# A nanobody against small, acid-soluble spore protein I

The starting design was a 113-residue nanobody that sat against helices and adjoining loops of small, acid-soluble spore protein I from Bacillales, mainly through CDR2.

Target: MNTNTIDLRQAIVMRVQDKSEQELSEIIEDSIGADEHALPGLGVLFEMIWQQSTEPEQSRMVDSLHKHLHHSEHANPSQ

Starting nanobody: EVQLVESGGGVVQPGGSLRLSCVASRINYRLGAMAWYRQTPGNQRDWLATIVNDLFEAYADSVKGRFTVSRDNAKNTVYLQMNSLRPEDTALYYCRDGKRGYWGQGTLVTVSS

Computed backbone of the complex, before any changes:
Amino acid sequence: MNTNTIDLRQAIVMRVQDKSEQELSEIIEDSIGADEHALPGLGVLFEMIWQQSTEPEQSRMVDSLHKHLHHSEHANPSQ
Amino acid sequence: EVQLVESGGGVVQPGGSLRLSCVASRINYRLGAMAWYRQTPGNQRDWLATIVNDLFEAYADSVKGRFTVSRDNAKNTVYLQMNSLRPEDTALYYCRDGKRGYWGQGTLVTVSS
């Protein structure tokens, strides 16, 4: 008998744990631009990716997000 | 051009069940993330449920526990299973592709004794 509820993280893991890389890519792609009620699922996937990433990988993800938010960033003047 | 087509509406008694279907008019159009809404005359469309591929489902409080959204990838179809129907569920039901902004034409559900 279940103790109480299955939280969102558990529910997502149960649904995707046996998916191939191609299937996971498709799931992510389907989540992009969907209505706002789709965002919690995508958020759990990002959290899992983050937790499995190395520090350099995490920095690259943050850099990509920052660049997306600021298309007009200045070139580095020290060059 | 893509048209979303709902079907499965009809007249049922209170406590009854119906299953609605949503398909796209084009064979190569993926129903990757879809939502169901309903509308009564004079009111805004109310969100009911969202399904994203095999990842995630969410429900409005008013239908949680009674309605289930699902999909069949082989048939490229999204379903809304509606159980324990009440007169208040009488409405025009729509599927929506929120990513692309498309709505279906709607299917009428009438719950009456």
């Amino acid at each position: 008998m279940n103790t109480n509820t299955i939280d969102l993280r558990q529910a997502i893991v149960m649904r995707v744990q046996d998916k191939s890389e191609q299937e996971l890519s498709e799931i992510i792609e389907d989540s992009i631009g969907a209505d706002e009620h789709a965002l919690p699922g995508l958020g759990v996937l990002f959290e899992m990716i983050w937790q499995q990433s190395t520090e350099p990988e995490q920095s690259r993800m943050v850099d990509s997000l920052h660049k997306h938010l600021h298309h007009s960033e200045h070139a580095n003047p020290s060059q | 051009e893509v048209q979303l087509v709902e079907s499965g509406g009809g007249v049922v008694q209170p406590g009854g069940s119906l299953r609605l279907s949503c398909v796209a008019s084009r064979i190569n159009y993926r129903l990757g993330a879809m939502a169901w809404y309903r509308q009564t005359p004079g009111n805004q469309r109310d969100w009911l449920a969202t399904i994203v591929n095999d990842l995630f489902e969410a429900y409005a409080d008013s239908v949680k526990g009674r309605f289930t959204v699902s999909r069949d990838n082989a048939k490229n179809t999204v379903y809304l299973q509606m159980n324990s129907l009440r007169p208040e569920d009488t409405a025009l039901y729509y599927c929506r592709d929120g990513k692309r902004g498309y709505w279906g034409q709607g299917t009428l559900v009438t719950v009456s004794s």

Residues are numbered sequentially along each chain, without an antibody scheme. The binder's L55 and F56 covered a largely nonpolar target patch that included L8, I12, I27, P40, G41 and L45. Around it, binder R30 formed salt bridges with target E26 and D30, binder D54 with target K19, and binder E57 with target R15. In CDR3, K99 lay along the target loop at I32 and G33.

All structures and binding effects here were computed, and none was measured. Each mutant was built on the current lead, initially the starting design, and compared with it.

## Around the target loop

The predicted effect of V52Y in CDR2 was a large reduction in binding. Valine had rested against target S31 and A38, whereas the tyrosine mutant could not be placed reliably. There was probably too little room for an aromatic ring.

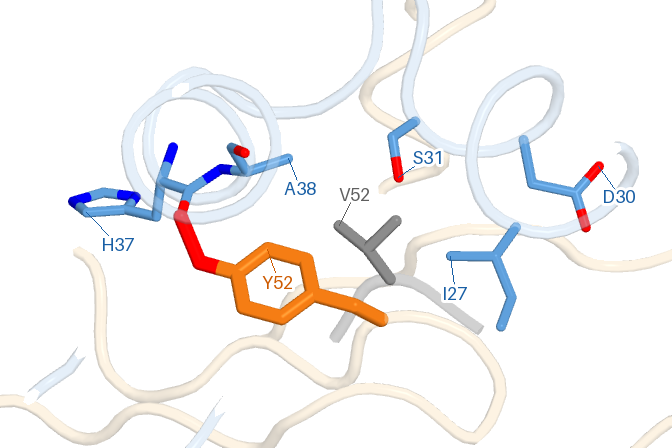
V52Y near target S31 and A38, with the old side chain gray, the new one orange and target residues blue. Only one of the repeated predictions is pictured each time, with dashes for its possible hydrogen bonds; the text follows the consensus of the predictions, so the two can differ.

When A33Y was introduced into CDR1, predicted binding held steady. Alanine had only grazed target D30 and A34, while tyrosine leaned on A34 and D35. The binder shifted, however, and its T50 lost a hydrogen bond to target D35, so gains and losses may have cancelled.

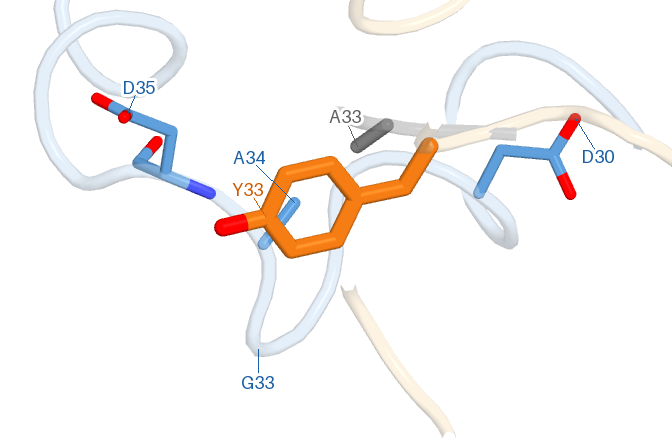
A33Y beside target D30, A34 and D35.

Once K99Q was made in CDR3, the modelled grip was about as tight as the current lead's. Glutamine kept lysine's hydrogen bonds to the target backbone at E29 and I32 and added one at D30. Both side chains can donate to backbone carbonyls, which may be why the charge seemed dispensable.

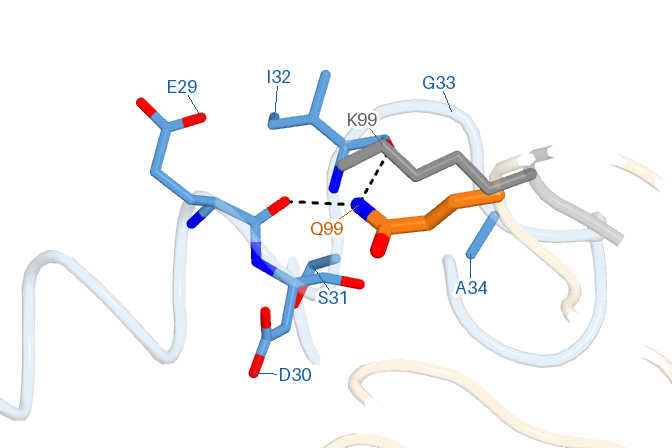
K99Q along target residues E29 to A34.

## CDR2 and its neighbors

With F56K in CDR2 and G98N in CDR3, binding was expected to be severely compromised. Phenylalanine had covered target L8, I12, A38, P40 and G41, while glycine had hardly reached target G33. No dependable pose emerged. Lysine is a poor match for a nonpolar patch, but either replacement could have contributed.

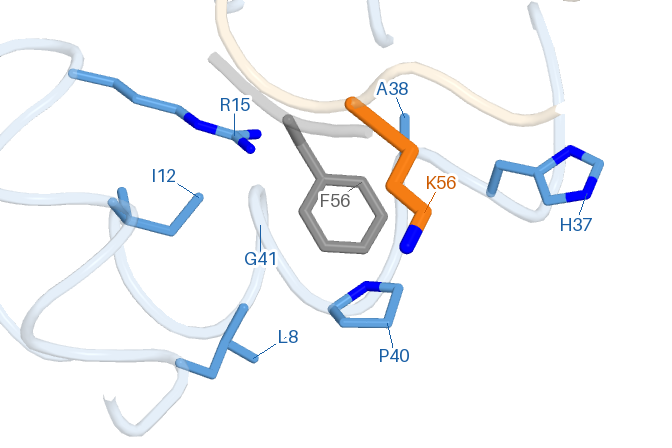
F56K among target L8, I12, A38, P40 and G41.

My read on E57S, from the prediction, was a loss in affinity. Glutamate had paired with target R15, and the short, neutral serine found no lasting partner. Binder L55 also slipped off target I12 and G41, suggesting that the salt bridge helped position CDR2.

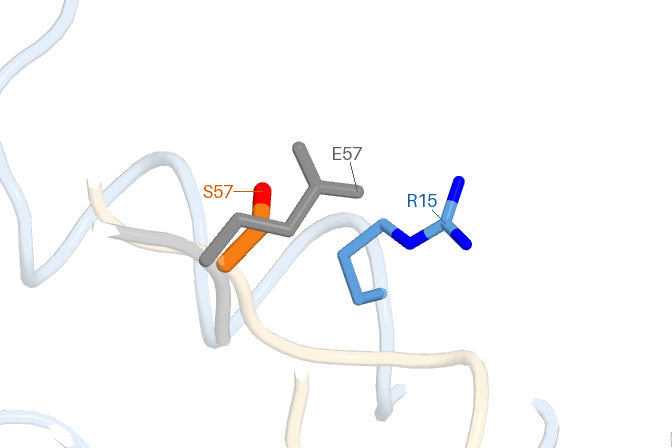
E57S opposite target R15.

The effect of G32K in CDR1 with N53R in CDR2 was a reduction in predicted binding. Glycine had skimmed target D30, while asparagine had hydrogen-bonded to it and touched target I27. Positive charges might seem suited to an aspartate, but the mutant had no convincing pose. Crowding by two long side chains was one possible cause.

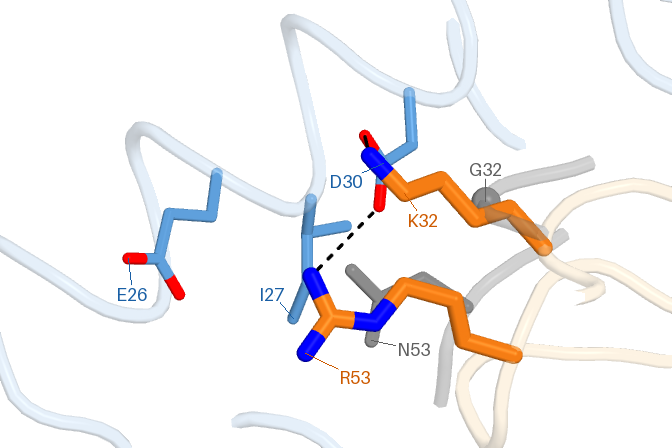
G32K and N53R near target E26, I27 and D30.

When T50E was introduced into CDR2, computed binding stayed level. Threonine had hydrogen-bonded to target D35 and touched H37, whereas glutamate put a negative charge beside D35. That should be unfavorable, and the mixed contact changes elsewhere did not clearly explain the tolerance.

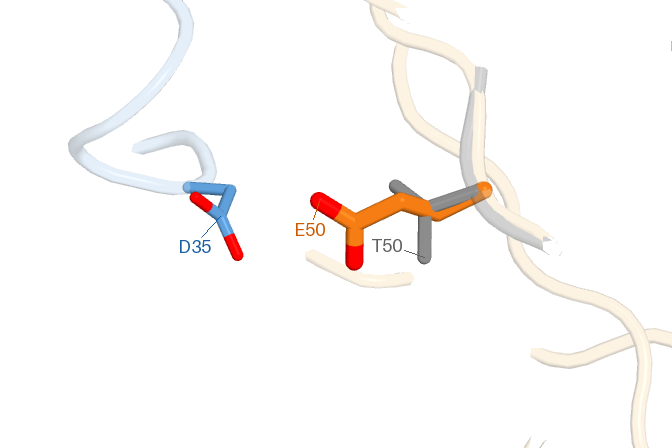
T50E beside target D35, with the old binder overlaid on the new pose.

## The polar rim

Once A58T and K99Q were combined, the binder was predicted to hold on about as well as the current lead. Position 58 in CDR2 only brushed target H37 with either side chain. Glutamine again bonded to the target backbone, and binder T50 lost its hydrogen bond to target D35 without an evident net cost.

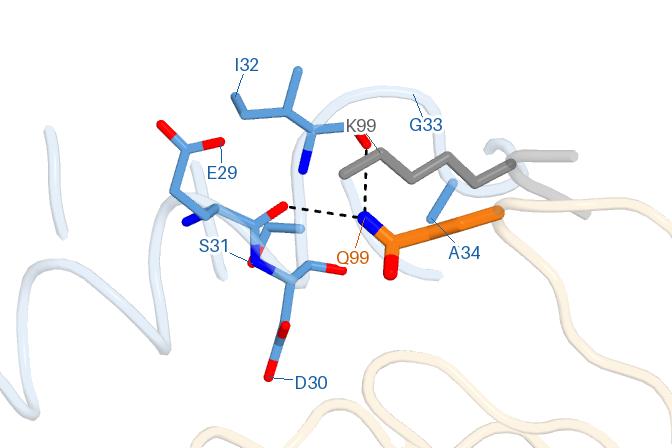
K99Q with target E29, D30, I32 and A34.

With A33Y and D54Y together, binding was expected to be essentially untouched. Binder Y33 again met target A34 and D35. In CDR2, Y54 traded the salt bridge to target K19 for a hydrogen bond, lay against K19 and I27, and bonded through its backbone to target R15. These contacts may have made up for the missing charge pair.

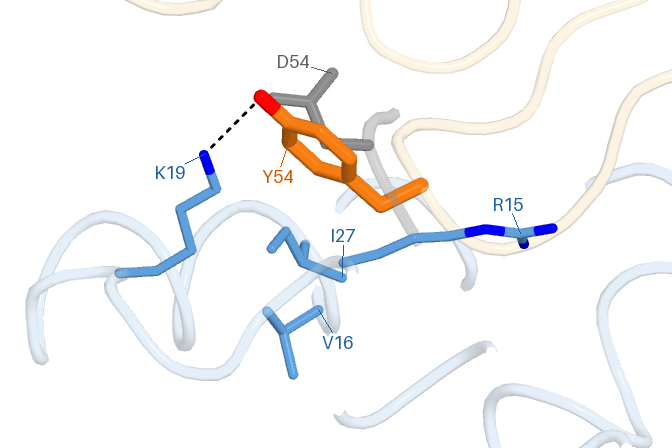
D54Y near target R15, V16, K19 and I27.

My read on A35S in CDR1 was no real difference in predicted affinity. Alanine and serine both stayed at the fringe of target D35, so the hydroxyl gained no partner there. Binder R30 lost its salt bridge to target E26, apparently at little cost.

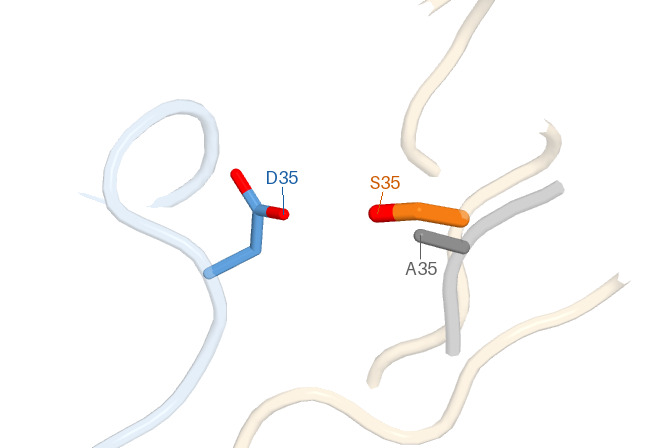
Binder A35S next to target D35.

## The nonpolar patch and flanking charges

The computed effect of F56Y with E57K was weaker binding, and the pose was uncertain. The first replacement added a hydroxyl to the ring covering target L8, I12 and P40. The second put a positive charge where glutamate had paired with target R15. Losing that pairing fitted the E57S result, but the tyrosine's share remained unknown.

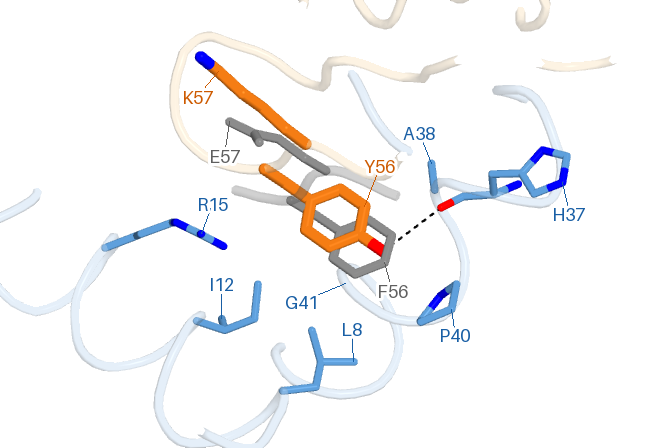
F56Y and E57K near target L8, I12, R15 and P40.

When N53G and L55E were introduced, predicted binding declined sharply, leaving no trustworthy pose. Glycine removed the side chain that had bonded to target D30. Glutamate replaced a leucine nestled among target I12, I27, G41 and L45. Burying a charge and loosening CDR2 were both plausible penalties.

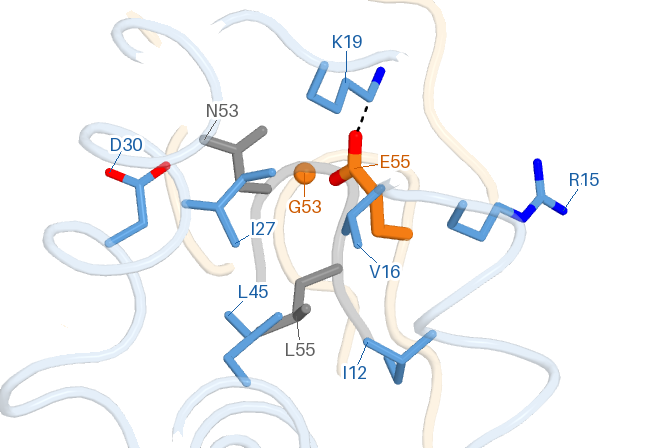
N53G and L55E near target I12, I27, D30 and L45.

Once R30G was made in CDR1, the modelled grip was looser. Arginine had formed salt bridges with target E26 and D30, and glycine made no persistent contact. Nothing else in the contacts changed, which pointed to the value of a long, positive side chain at this acidic stretch.

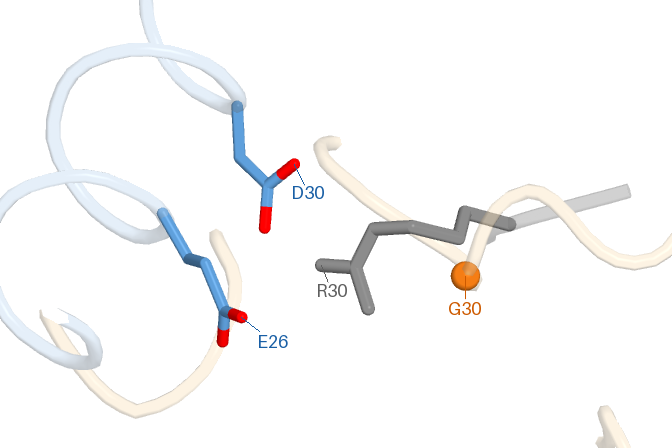
Binder R30G opposite target E26 and D30.

With N53Q and F56Q, binding was expected to suffer. Binder Q53 preserved asparagine's contacts with target I27 and D30. Binder Q56 hydrogen-bonded to the target backbone at H37 and G41 but gave up the ring's broad nonpolar contact. Lost packing seemed the likelier cause, although neither replacement was tested alone.

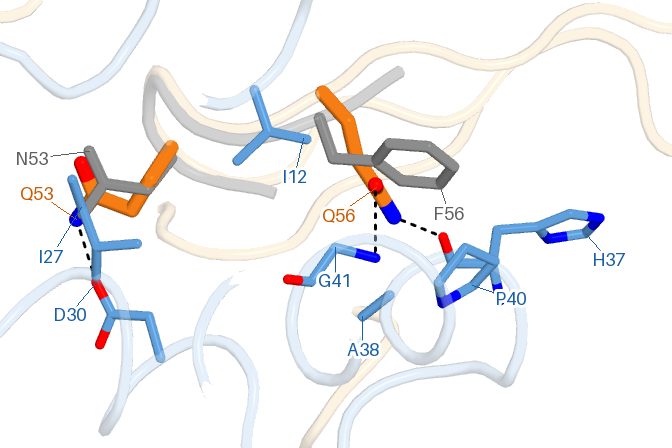
N53Q and F56Q among target I27, D30, H37 and G41.

## The target loop and adjoining helices

The predicted effect of A33S with G98A, judged against the still unchanged starting design, was an improvement. In CDR1, serine turned a marginal contact into a hydrogen bond to the backbone of target D30. In CDR3, alanine reached target D35, where glycine had only grazed G33, and binder K99 gained a backbone-to-backbone hydrogen bond with target G33. Small additions apparently suited this close approach, though the credit could not be divided. This mutant became the current lead.

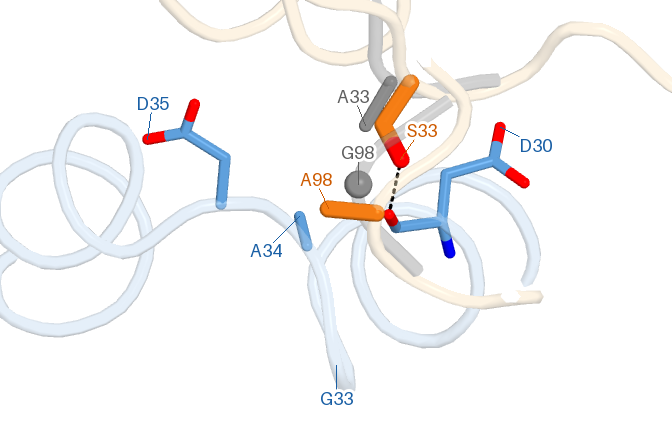
A33S and G98A beside target D30, G33, A34 and D35.

When L55Y was introduced into that lead, predicted binding improved. Tyrosine kept leucine's contacts with target I12, I27, G41 and L45 and extended to V16. It also hydrogen-bonded to target S31 and the backbone of L42. The site seemed to suit a larger nonpolar body with a polar tip. Y55 was carried forward with S33 and A98.

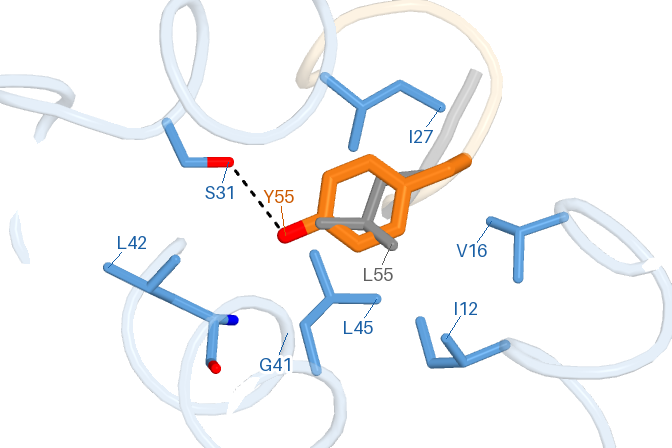
L55Y among target I12, V16, I27, S31, L42 and L45.

Once N53R and Y55F were made, the binder was predicted to grip more loosely than the current lead. Arginine exchanged asparagine's hydrogen bond to target D30 for salt bridges with E26 and D30. Phenylalanine kept the ring contacts but lost the bonds to target S31 and L42. The missing hydroxyl was a tempting explanation, but N53R had also appeared in an earlier unfavorable pair. Neither replacement was kept.

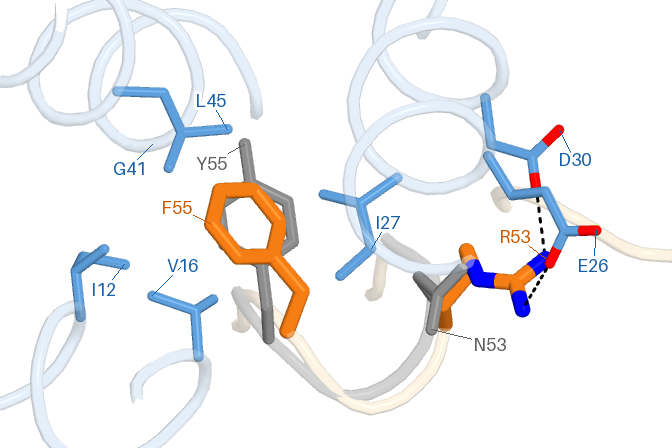
N53R and Y55F near target V16, E26, I27, D30 and L45.

With A98N, binding was expected to be badly compromised. Asparagine touched target A34 as well as alanine's partner D35, but binder S33 and T50 lost their hydrogen bonds to target D30 and D35, respectively. Despite some gains elsewhere, the larger side chain may have disturbed the fit around the loop. Alanine stayed.

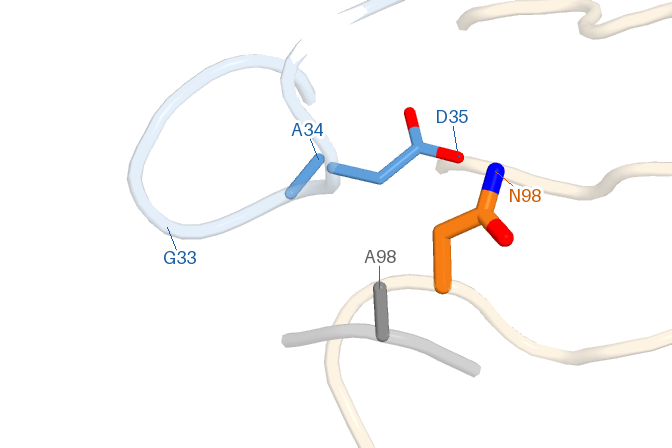
A98N beside target G33, A34 and D35.

## The whole interface

The best design carried A33S, L55Y and G98A. It was predicted to bind far better than the starting design, with moderate confidence in the modelled interface.

Final nanobody: EVQLVESGGGVVQPGGSLRLSCVASRINYRLGSMAWYRQTPGNQRDWLATIVNDYFEAYADSVKGRFTVSRDNAKNTVYLQMNSLRPEDTALYYCRDAKRGYWGQGTLVTVSS

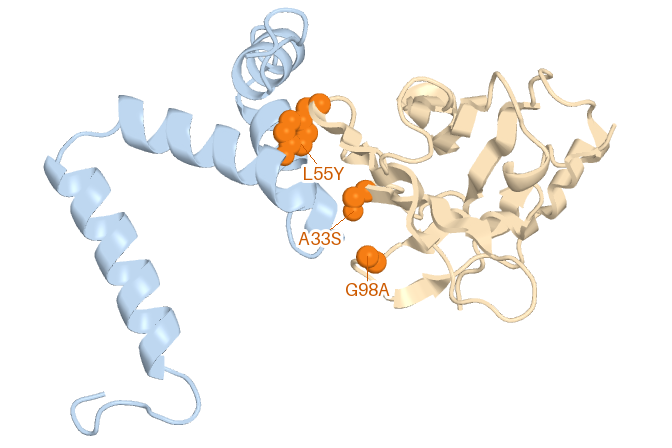
The final complex, with the target pale blue, the binder pale orange and side chains that differ from the start as orange spheres.

For this target, the predictions favored an aromatic core in CDR2: tyrosine at binder position 55, combining nonpolar packing with hydrogen bonds, and phenylalanine at 56, covering target L8, I12 and P40. They favored complementary charges on either side, with binder R30 facing target D30 and binder E57 facing target R15. Near the target loop, the preferred binder residues were compact, namely V52 and the S33 and A98 pair. N53 supplied a hydrogen bond, though it was never changed alone. Binder positions 35, 50, 54, 58 and 99 tolerated the replacements tried without benefiting.

The predictions argued against a bulky ring at 52, asparagine at 98, and removing the charge at 30 or 57. Charged or amide side chains in the 55 and 56 core also looked worth avoiding, although that evidence came only from paired replacements.